The target is the DNA-binding protein HU from Sphingomonadales, a small bacterial protein that bends DNA and helps compact the chromosome.

Target sequence: MNKQELIATVADSSGLARGDAVKAVDAVFESITAALKKGDEVRLVGFGTFSVSKRKASTGRNPRTGEPMTIKASSQPKFKPGKLLKDSVN

The site lay where several strands and their adjoining loops meet a short helix near the target's C-terminus. The binder was an antibody Fv, numbered here sequentially along each chain.

Starting sequences: VH: EVQLVQSGAEVKKPGSSVKVSCKASGGSFRSYGISWVRQAPGQGLEWMGAIYAFLKGANYAQKFQGRVTITADESTSTAYMELSSLRSEDTAVYYCARNELFSFNIDYWGQGTLVTVSS VL: NFMLTQPHSVSESPGKTVTISCTRSSGSIGSDGVQWYQQRPGSAPTTVIYENNKRSSGVPDRFSGSIDSSSNSASLTISGLKTEDEADYYCQSGEFDPEIFIFGGGTKLTVL

Modelled complex:
């Protein structure tokens, strides 16, 4: 399912005109993105949590050469599914 | 206008089961969860479990795990709570309550169903 | 799972202000929202406050909800007390994962 198919599904199930469905779908992703940029979580009970996990800078080894190398600090967006969502797919 | 209408009072014997219905009107049944909350005489509110029709799943309080089954029928906009192996301490008013999807907000309560368990 | 602890009873005179506390045992109060319910004798509960501090439709503005993160507690405040406010009051929140709803033990408000 791509974005256009998702919008069509949202319009059909909500009764919204397609243009309003586009705005609503875009606003959802924009809002989640903005929250994550602030370091906030988006917590949806039963569905899951959007969050940012941080990896500290560290020292590791190049797997090709075995030589020491620096692993840079990074921030990783993630989604942790809730129990109800996990159960619904089984 | 949102309404939750529950089935009538029941008198049950120990060891039997009870099934209480909760018909929701005013809104899309898939847009909300249905929680079940009981209240023994003179006692507080005790959450039993909740169901979300669009997820086809229910969560239960640990105390009731194995004795309670919560189901929903989308075609009739009705949720059901079945409590088995009834004991005298299960005598209570049983409420259904509508909660917002993906939150803990309860916005509407049913009128309650008295279930009396007596020998 | 966490607990929500309320005083068993509170009392105050008509026209005065009362505050009912709700203390969370672990995790941050208010992160997943705190609701408050009023229950008059023989009646179903009704929602008066949701999402920490929002009043349900038709609830007078003399009812307010607040969060105090330093004590990890929520509060329901009722100003200008009326005899009709005499009821049981419950706070409620939930454990996020697994998803369970958690009620406080309830507080009996007496208006003397």
């Amino acid at each position: 399912m791509n974005k256009q198919e998702l919008i069509a599904t949202v319009a059909d199930s909500s009764g919204l005109a397609r243009g309003d469905a586009v705005k609503a779908v875009d606003a959802v992703f924009e809002s989640i993105t903005a929250a994550l940029k602030k370091g906030d979580e988006v917590r949806l009970v039963g569905f899951g949590t959007f969050s940012v996990s941080k990896r500290k800078a560290s020292t590791g080894r190049n797997p090709r050469t075995g030589e020491p190398m620096t692993i840079k600090a990074s921030s990783q967006p993630k989604f942790k599914p809730g129990k109800l969502l996990k159960d619904s797919v089984n | 206008e949102v309404q939750l209408v529950q089935s009538g009072a029941e008198v049950k014997k120990p060891g039997s089961s009870v099934k209480v219905s909760c018909k929701a009107s005013g809104g899309s049944f898939r847009s909300y969860g249905i929680s079940w909350v009981r209240q023994a005489p003179g006692q507080g509110l005790e959450w039993m479990g909740a169901i979300y029709a669009f997820l086809k799943g229910a969560n239960y309080a640990q105390k009731f795990q194995g004795r309670v089954t919560i189901t929903a029928d989308e075609s009739t906009s009705t949720a059901y709570m079945e409590l088995s192996s009834l004991r005298s301490e299960d005598t209570a008013v049983y409420y259904c309550a509508r909660n917002e999807l993906f939150s803990f907000n309860i916005d509407y309560w049913g009128q309650g169903t008295l279930v009396t368990v007596s020998s | 799972n966490f607990m929500l602890t309320q005083p068993h009873s509170v009392s105050e005179s008509p026209g005065k202000t009362v505050t009912i506390s709700c203390t969370r045992s672990s995790g941050s109060i208010g992160s997943d929202g705190v609701q408050w319910y009023q229950q008059r004798p023989g009646s179903a509960p009704t929602t008066v406050i949701y999402e920490n501090n929002k009043r349900s439709s038709g609830v007078p503005d003399r009812f307010s909800g607040s969060i105090d993160s330093s004590s990890n507690s929520a509060s329901l405040t009722i100003s200008g007390l009326k005899t009709e406010d005499e009821a049981d009051y419950y706070c409620q929140s939930g454990e996020f994962d697994p998803e369970i709803f958690i009620f406080g033990g309830g507080t009996k408000l007496t208006v003397l």

At the start, heavy-chain Y52, L55 and N59, in CDR-H2, faced the helix around target L84. Heavy-chain F102 and F104, in CDR-H3, and light-chain F96 and E99, in CDR-L3, gathered around the stretch from target R43 to F47. Light-chain D32 and D97 formed salt bridges with target R43 and K80, respectively. All structures and outcomes here were computed rather than measured, with each shift in binding reflecting how a structure prediction model rated that variant's interface. Each design was compared with the baseline, the best design up to that point.

The first design made the change heavy-chain F102->W. The phenylalanine had rested against target L44 and F47 and shared a backbone hydrogen bond with target V45. The change was predicted to be neutral and was not kept. Tryptophan preserved those contacts and also reached target G46, suggesting that there was room for a larger ring but little to gain from it.

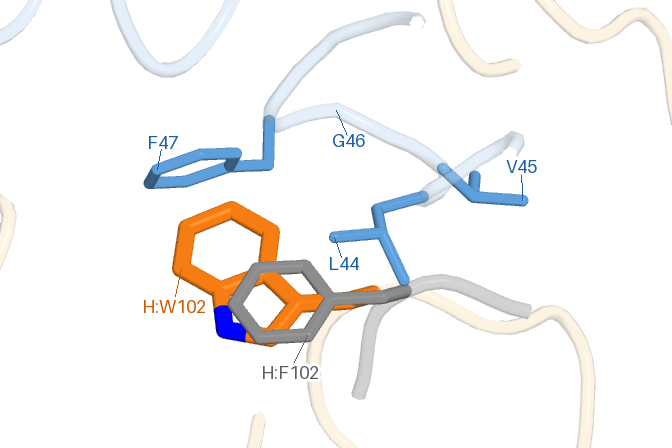
Heavy-chain F102->W is shown with the old side chain in gray, the new one in orange, and target L44, V45, G46 and F47 in blue. Dashes in these pictures mark polar contacts in a single prediction; the text follows the consensus of the predictions, so the two can differ.

Heavy-chain Y52->F removed the hydroxyl from a ring that lay against target L84. Predicted binding was essentially unchanged, and the baseline stood. Phenylalanine met the same leucine, so the hydroxyl probably contributed little.

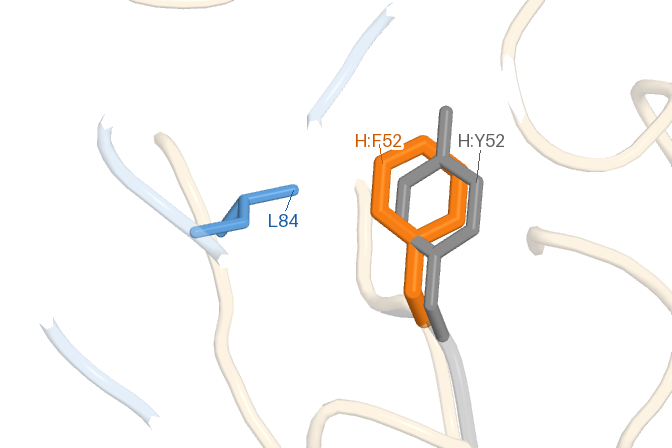
Heavy-chain Y52->F is shown beside target L84.

Heavy-chain G57->A added a methyl group at a CDR-H2 position that only grazed target L84. By the model, this design was about as likely to bind as the baseline, and glycine stayed. Alanine made no closer contact. Elsewhere, the salt bridge between light-chain D97 and target K80 disappeared at no evident cost.

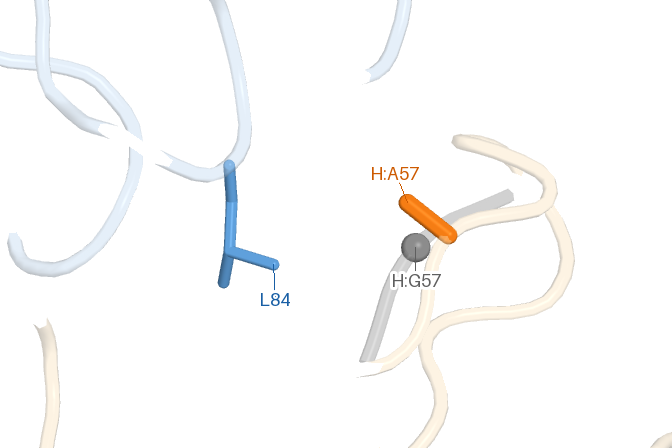
Heavy-chain G57->A is shown near target L84.

Heavy-chain L55->N put a polar amide in place of a leucine that touched target L84 and S88. The change was computed to be unfavorable and was dropped. The model could not place the antibody with confidence, leaving no new contacts to interpret. Plausibly, the amide was a poor partner for the nonpolar side chain of target L84.

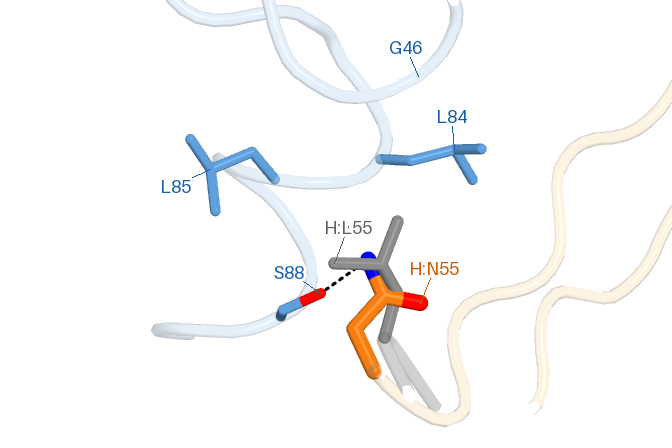
Heavy-chain L55->N is shown with target G46, L84, L85 and S88.

Heavy-chain L55->T replaced the same helix-facing leucine with a shorter, branched side chain bearing a hydroxyl. Predicted binding was reduced, so leucine remained. The complex was again too uncertain to read, but the two results together suggested that this position needed hydrophobic bulk.

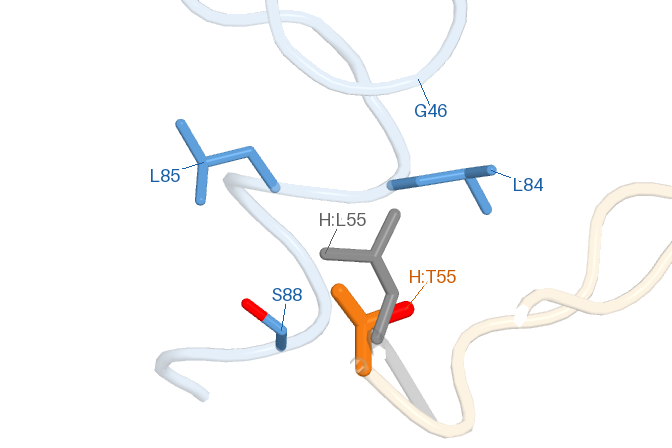
Heavy-chain L55->T is shown with target G46, L84, L85 and S88.

Light-chain E99->Q removed the charge from a residue that contacted target V45 and G46 and hydrogen-bonded to the backbone of target G46 and K83. This was predicted to be neutral and was not carried forward. Glutamine kept only the contact with target V45. Meanwhile, light-chain D97 left target K80 for target G82 and the K83 backbone, and light-chain P98 settled against target K83. These neighbors may have made up for the lost bonds.

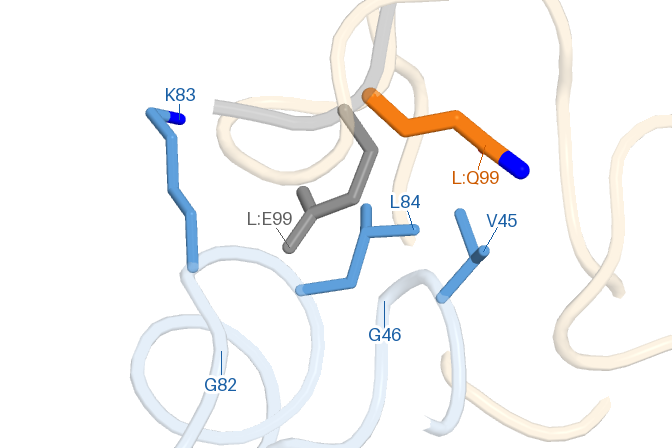
Light-chain E99->Q is shown with target V45, G46, G82, K83 and L84.

Heavy-chain Y52->M exchanged the ring on target L84 for a flexible, sulfur-containing side chain. Predicted binding stayed about level, and tyrosine was retained. Methionine also leaned on target L84, so nonpolar contact seemed sufficient here, with or without a ring.

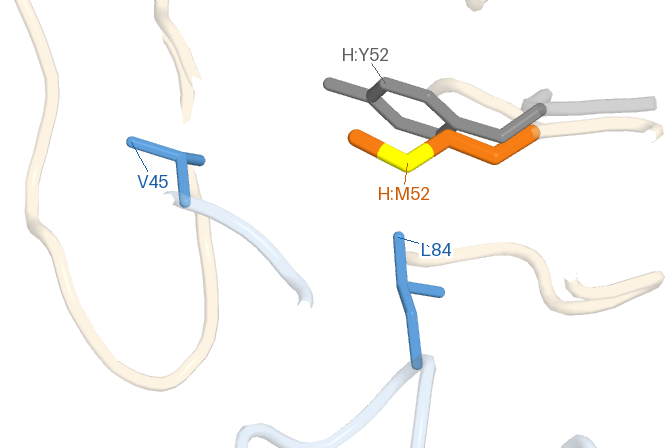
Heavy-chain Y52->M is shown beside target L84.

Light-chain D97->Y placed a large aromatic residue in CDR-L3, where aspartate had paired with target K80. The change was predicted to be beneficial, and this design became the baseline. Tyrosine hydrogen-bonded to target T49 and to the backbone of both T49 and K80, while lying against target K80 and G82. Light-chain F96 also gained contact with target G48, and light-chain P98 with target K83. This broader fit probably outweighed the salt bridge, since exposed charge pairs are often weakened by water.

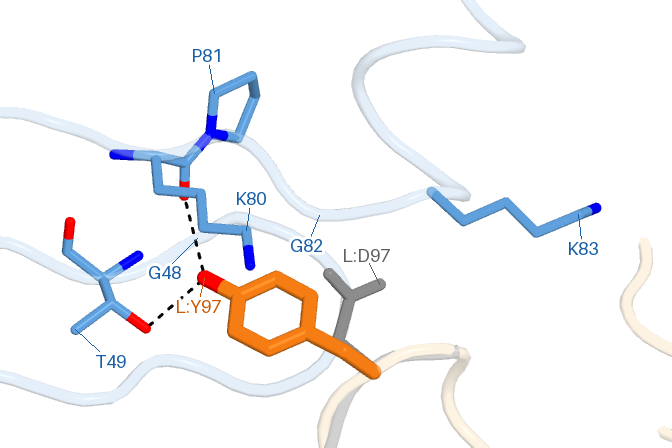
Light-chain D97->Y is shown with target G48, T49 and K80 through K83.

Light-chain Y97->H put a smaller ring in place of the tyrosine that now spanned target T49, K80 and G82. The design was less likely to bind, by the model, and was set aside. Histidine kept a hydrogen bond to target T49 and contact with target K80, but lost the backbone bonds and target G82. The neighboring gains vanished too, as did the bond from heavy-chain N59 to target K83. Histidine may have been too short to stand in for tyrosine, while lacking a negative charge to pair with the lysine.

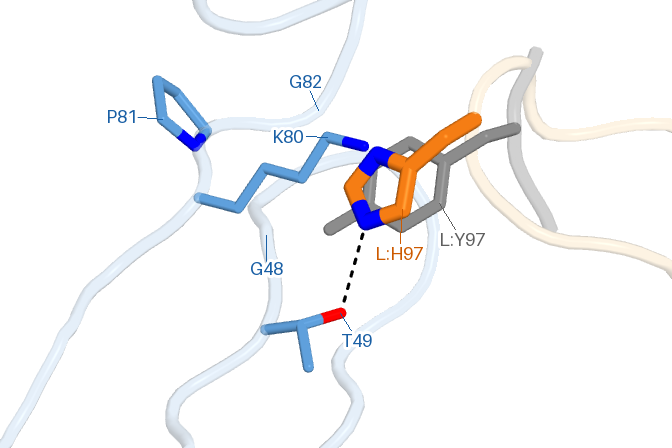
Light-chain Y97->H is shown with target G48, T49, K80, P81 and G82.

Light-chain P98->E replaced the CDR-L3 proline that sat against target K83. Predicted binding was improved, and the change joined light-chain Y97 in the baseline. The glutamate itself made no lasting contact with the target. However, light-chain E99 gained contact with target K83 and a hydrogen bond to the backbone of target L84. In exchange, heavy-chain N59 lost target L84, light-chain F96 lost target G48, and light-chain Y97 lost its bond to the target T49 backbone. Removing proline may have let the loop settle better, or the added negative charge may have suited this basic surface; the design did not separate these effects.

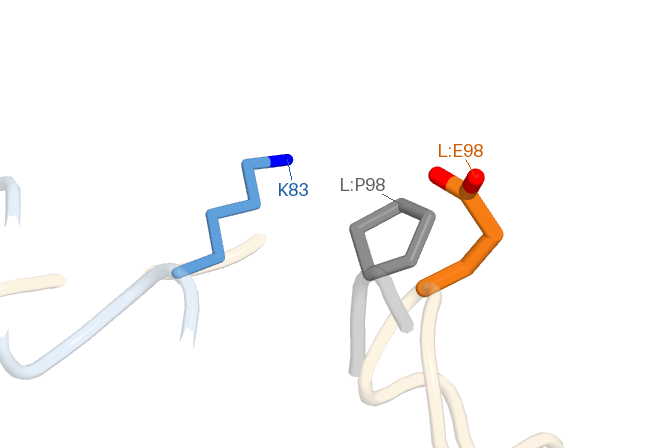
Light-chain P98->E is shown near target K83.

Heavy-chain F104->M swapped the CDR-H3 ring that covered target V45 for a slimmer hydrophobic side chain. It was predicted to be strongly deleterious and was discarded. No reliable arrangement of the complex emerged. Since methionine is also nonpolar, the ring's flat, rigid shape was probably what mattered.

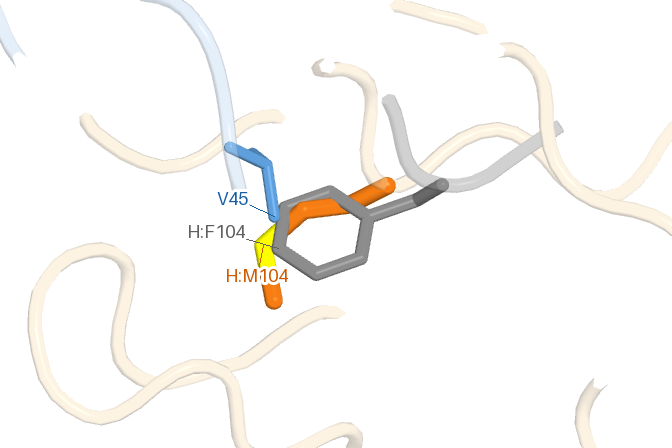
Heavy-chain F104->M is shown beside target V45.

Heavy-chain G57->F introduced a bulky ring where glycine had just brushed target L84. The result was computed to be unfavorable, and the baseline held. Phenylalanine contacted target L84 and D87, so the contacts alone did not explain the decline. A ring beside a charged carboxylate, or strain in the loop, may have carried a cost that the small alanine avoided.

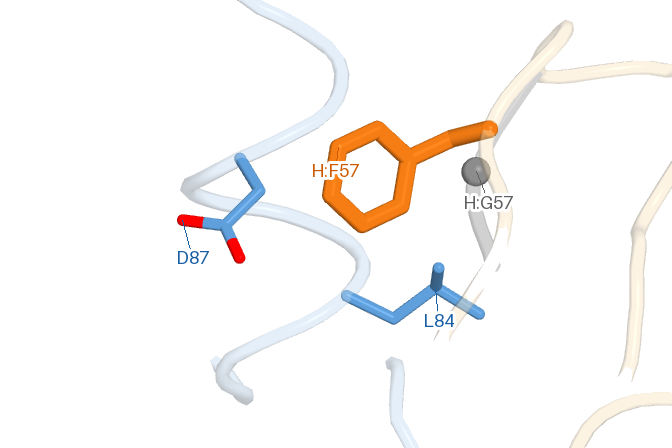
Heavy-chain G57->F is shown with target L84 and D87.

Light-chain Y97->E replaced a tyrosine that, in the current baseline, had shifted to hydrogen-bond with target R43. Predicted binding was about the same, and tyrosine stayed. Glutamate formed a salt bridge with target K80, as the original aspartate had. With light-chain E98 next door, this position apparently accepted either kind of polar contact.

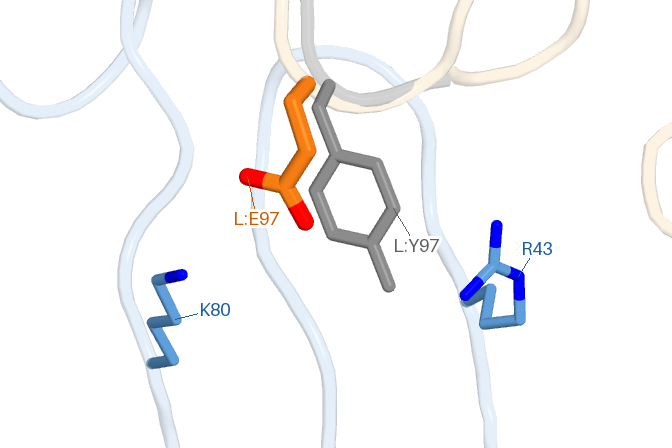
Light-chain Y97->E is shown with target R43 and K80.

Light-chain F96->V shrank a side chain that stretched across target R43, L44 and V45. By the model, this design was far less likely to bind, and it was not kept. Valine still touched target R43 and V45 but no longer reached L44. New contacts from light-chain Y97 to target K80 and from light-chain E99 to target G82 did not compensate, suggesting that the full ring was needed to cover this strand.

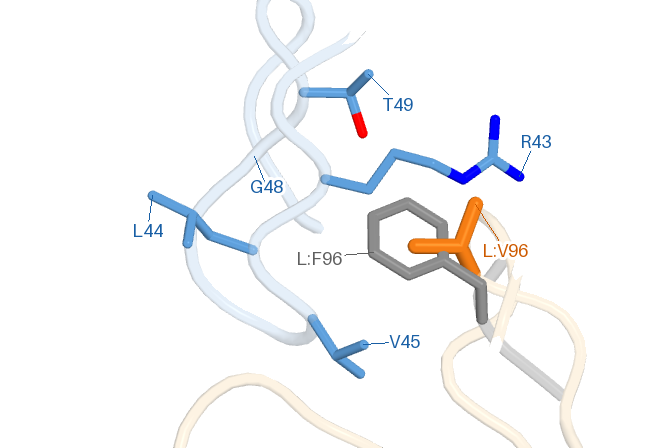
Light-chain F96->V is shown with target R43, L44, V45, G48 and T49.

Heavy-chain L55->F enlarged a leucine that by now only skimmed target L84 and S88. The change was computed to be favorable and entered the baseline. Phenylalanine nestled against target G46, F47, L84 and L85. It likely filled a hydrophobic recess between strand and helix, which would also explain why the smaller, polar asparagine and threonine had fared poorly.

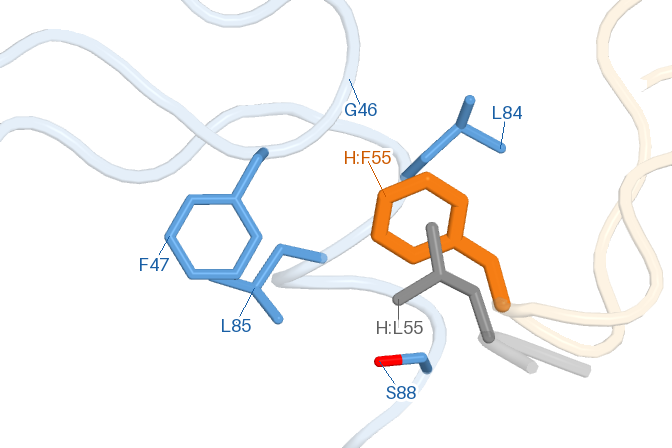
Heavy-chain L55->F is shown with target G46, F47, L84, L85 and S88.

Heavy-chain N59->S shortened a residue that hydrogen-bonded to target K83. The effect was predicted to be neutral, and asparagine was retained. Serine had no consistent partner on the target, while light-chain E99 gained contact with target L84. The lost bond was probably either minor or offset by that contact.

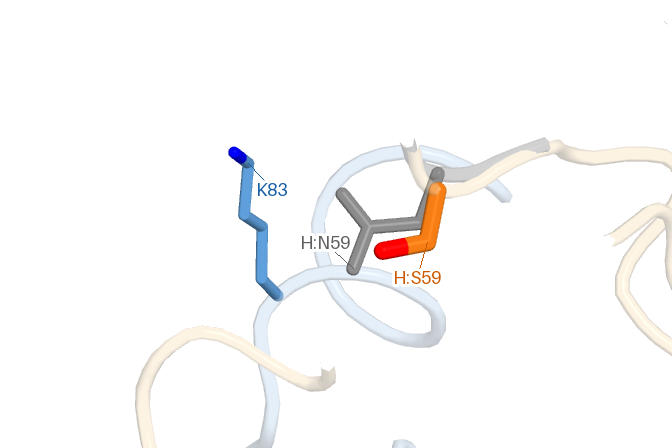
Heavy-chain N59->S is shown near target K83.

Heavy-chain A58->I added hydrophobic bulk to a CDR-H2 residue at the fringe of target L84. Predicted binding hardly moved, leaving the baseline in place. Isoleucine stayed just as marginal, presumably because its extra atoms did not face the target.

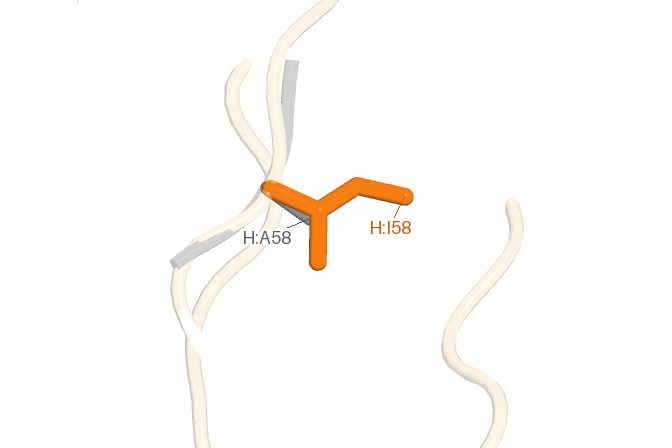
Heavy-chain A58->I is shown with no target residue close enough to be drawn.

The best design overall combined light-chain D97->Y, light-chain P98->E and heavy-chain L55->F. Its predicted binding was greatly improved over the start, and its interface was modelled with confidence.

Final sequences: VH: EVQLVQSGAEVKKPGSSVKVSCKASGGSFRSYGISWVRQAPGQGLEWMGAIYAFFKGANYAQKFQGRVTITADESTSTAYMELSSLRSEDTAVYYCARNELFSFNIDYWGQGTLVTVSS VL: NFMLTQPHSVSESPGKTVTISCTRSSGSIGSDGVQWYQQRPGSAPTTVIYENNKRSSGVPDRFSGSIDSSSNSASLTISGLKTEDEADYYCQSGEFYEEIFIFGGGTKLTVL

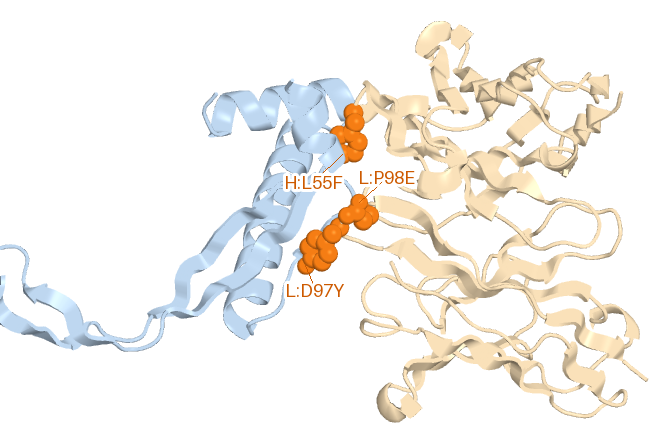
The final complex is shown with the target in pale blue, the binder in pale orange, and the side chains that differ from the start as orange spheres.

Against this target, the predictions favored aromatic rings over the largely hydrophobic patch formed by target L44 through F47, L84 and L85. Heavy-chain F104 and light-chain F96 were the costliest to replace, and heavy-chain F55 extended the coverage from strand to helix. Heavy-chain position 102 accepted phenylalanine or tryptophan with its backbone hydrogen bond intact, and heavy-chain position 52 accepted tyrosine, phenylalanine or methionine.

Along the basic rim of target R43, K80 and K83, the predictions favored glutamate over proline at light-chain position 98. They also favored tyrosine at light-chain position 97, although glutamate did about as well once light-chain E98 was present, and the tyrosine held no steady contact in the final complex. The choices to avoid, by the model, were small polar residues at heavy-chain position 55, a bulky ring at heavy-chain position 57, histidine at light-chain position 97 and, above all, loss of the rings at heavy-chain position 104 and light-chain position 96.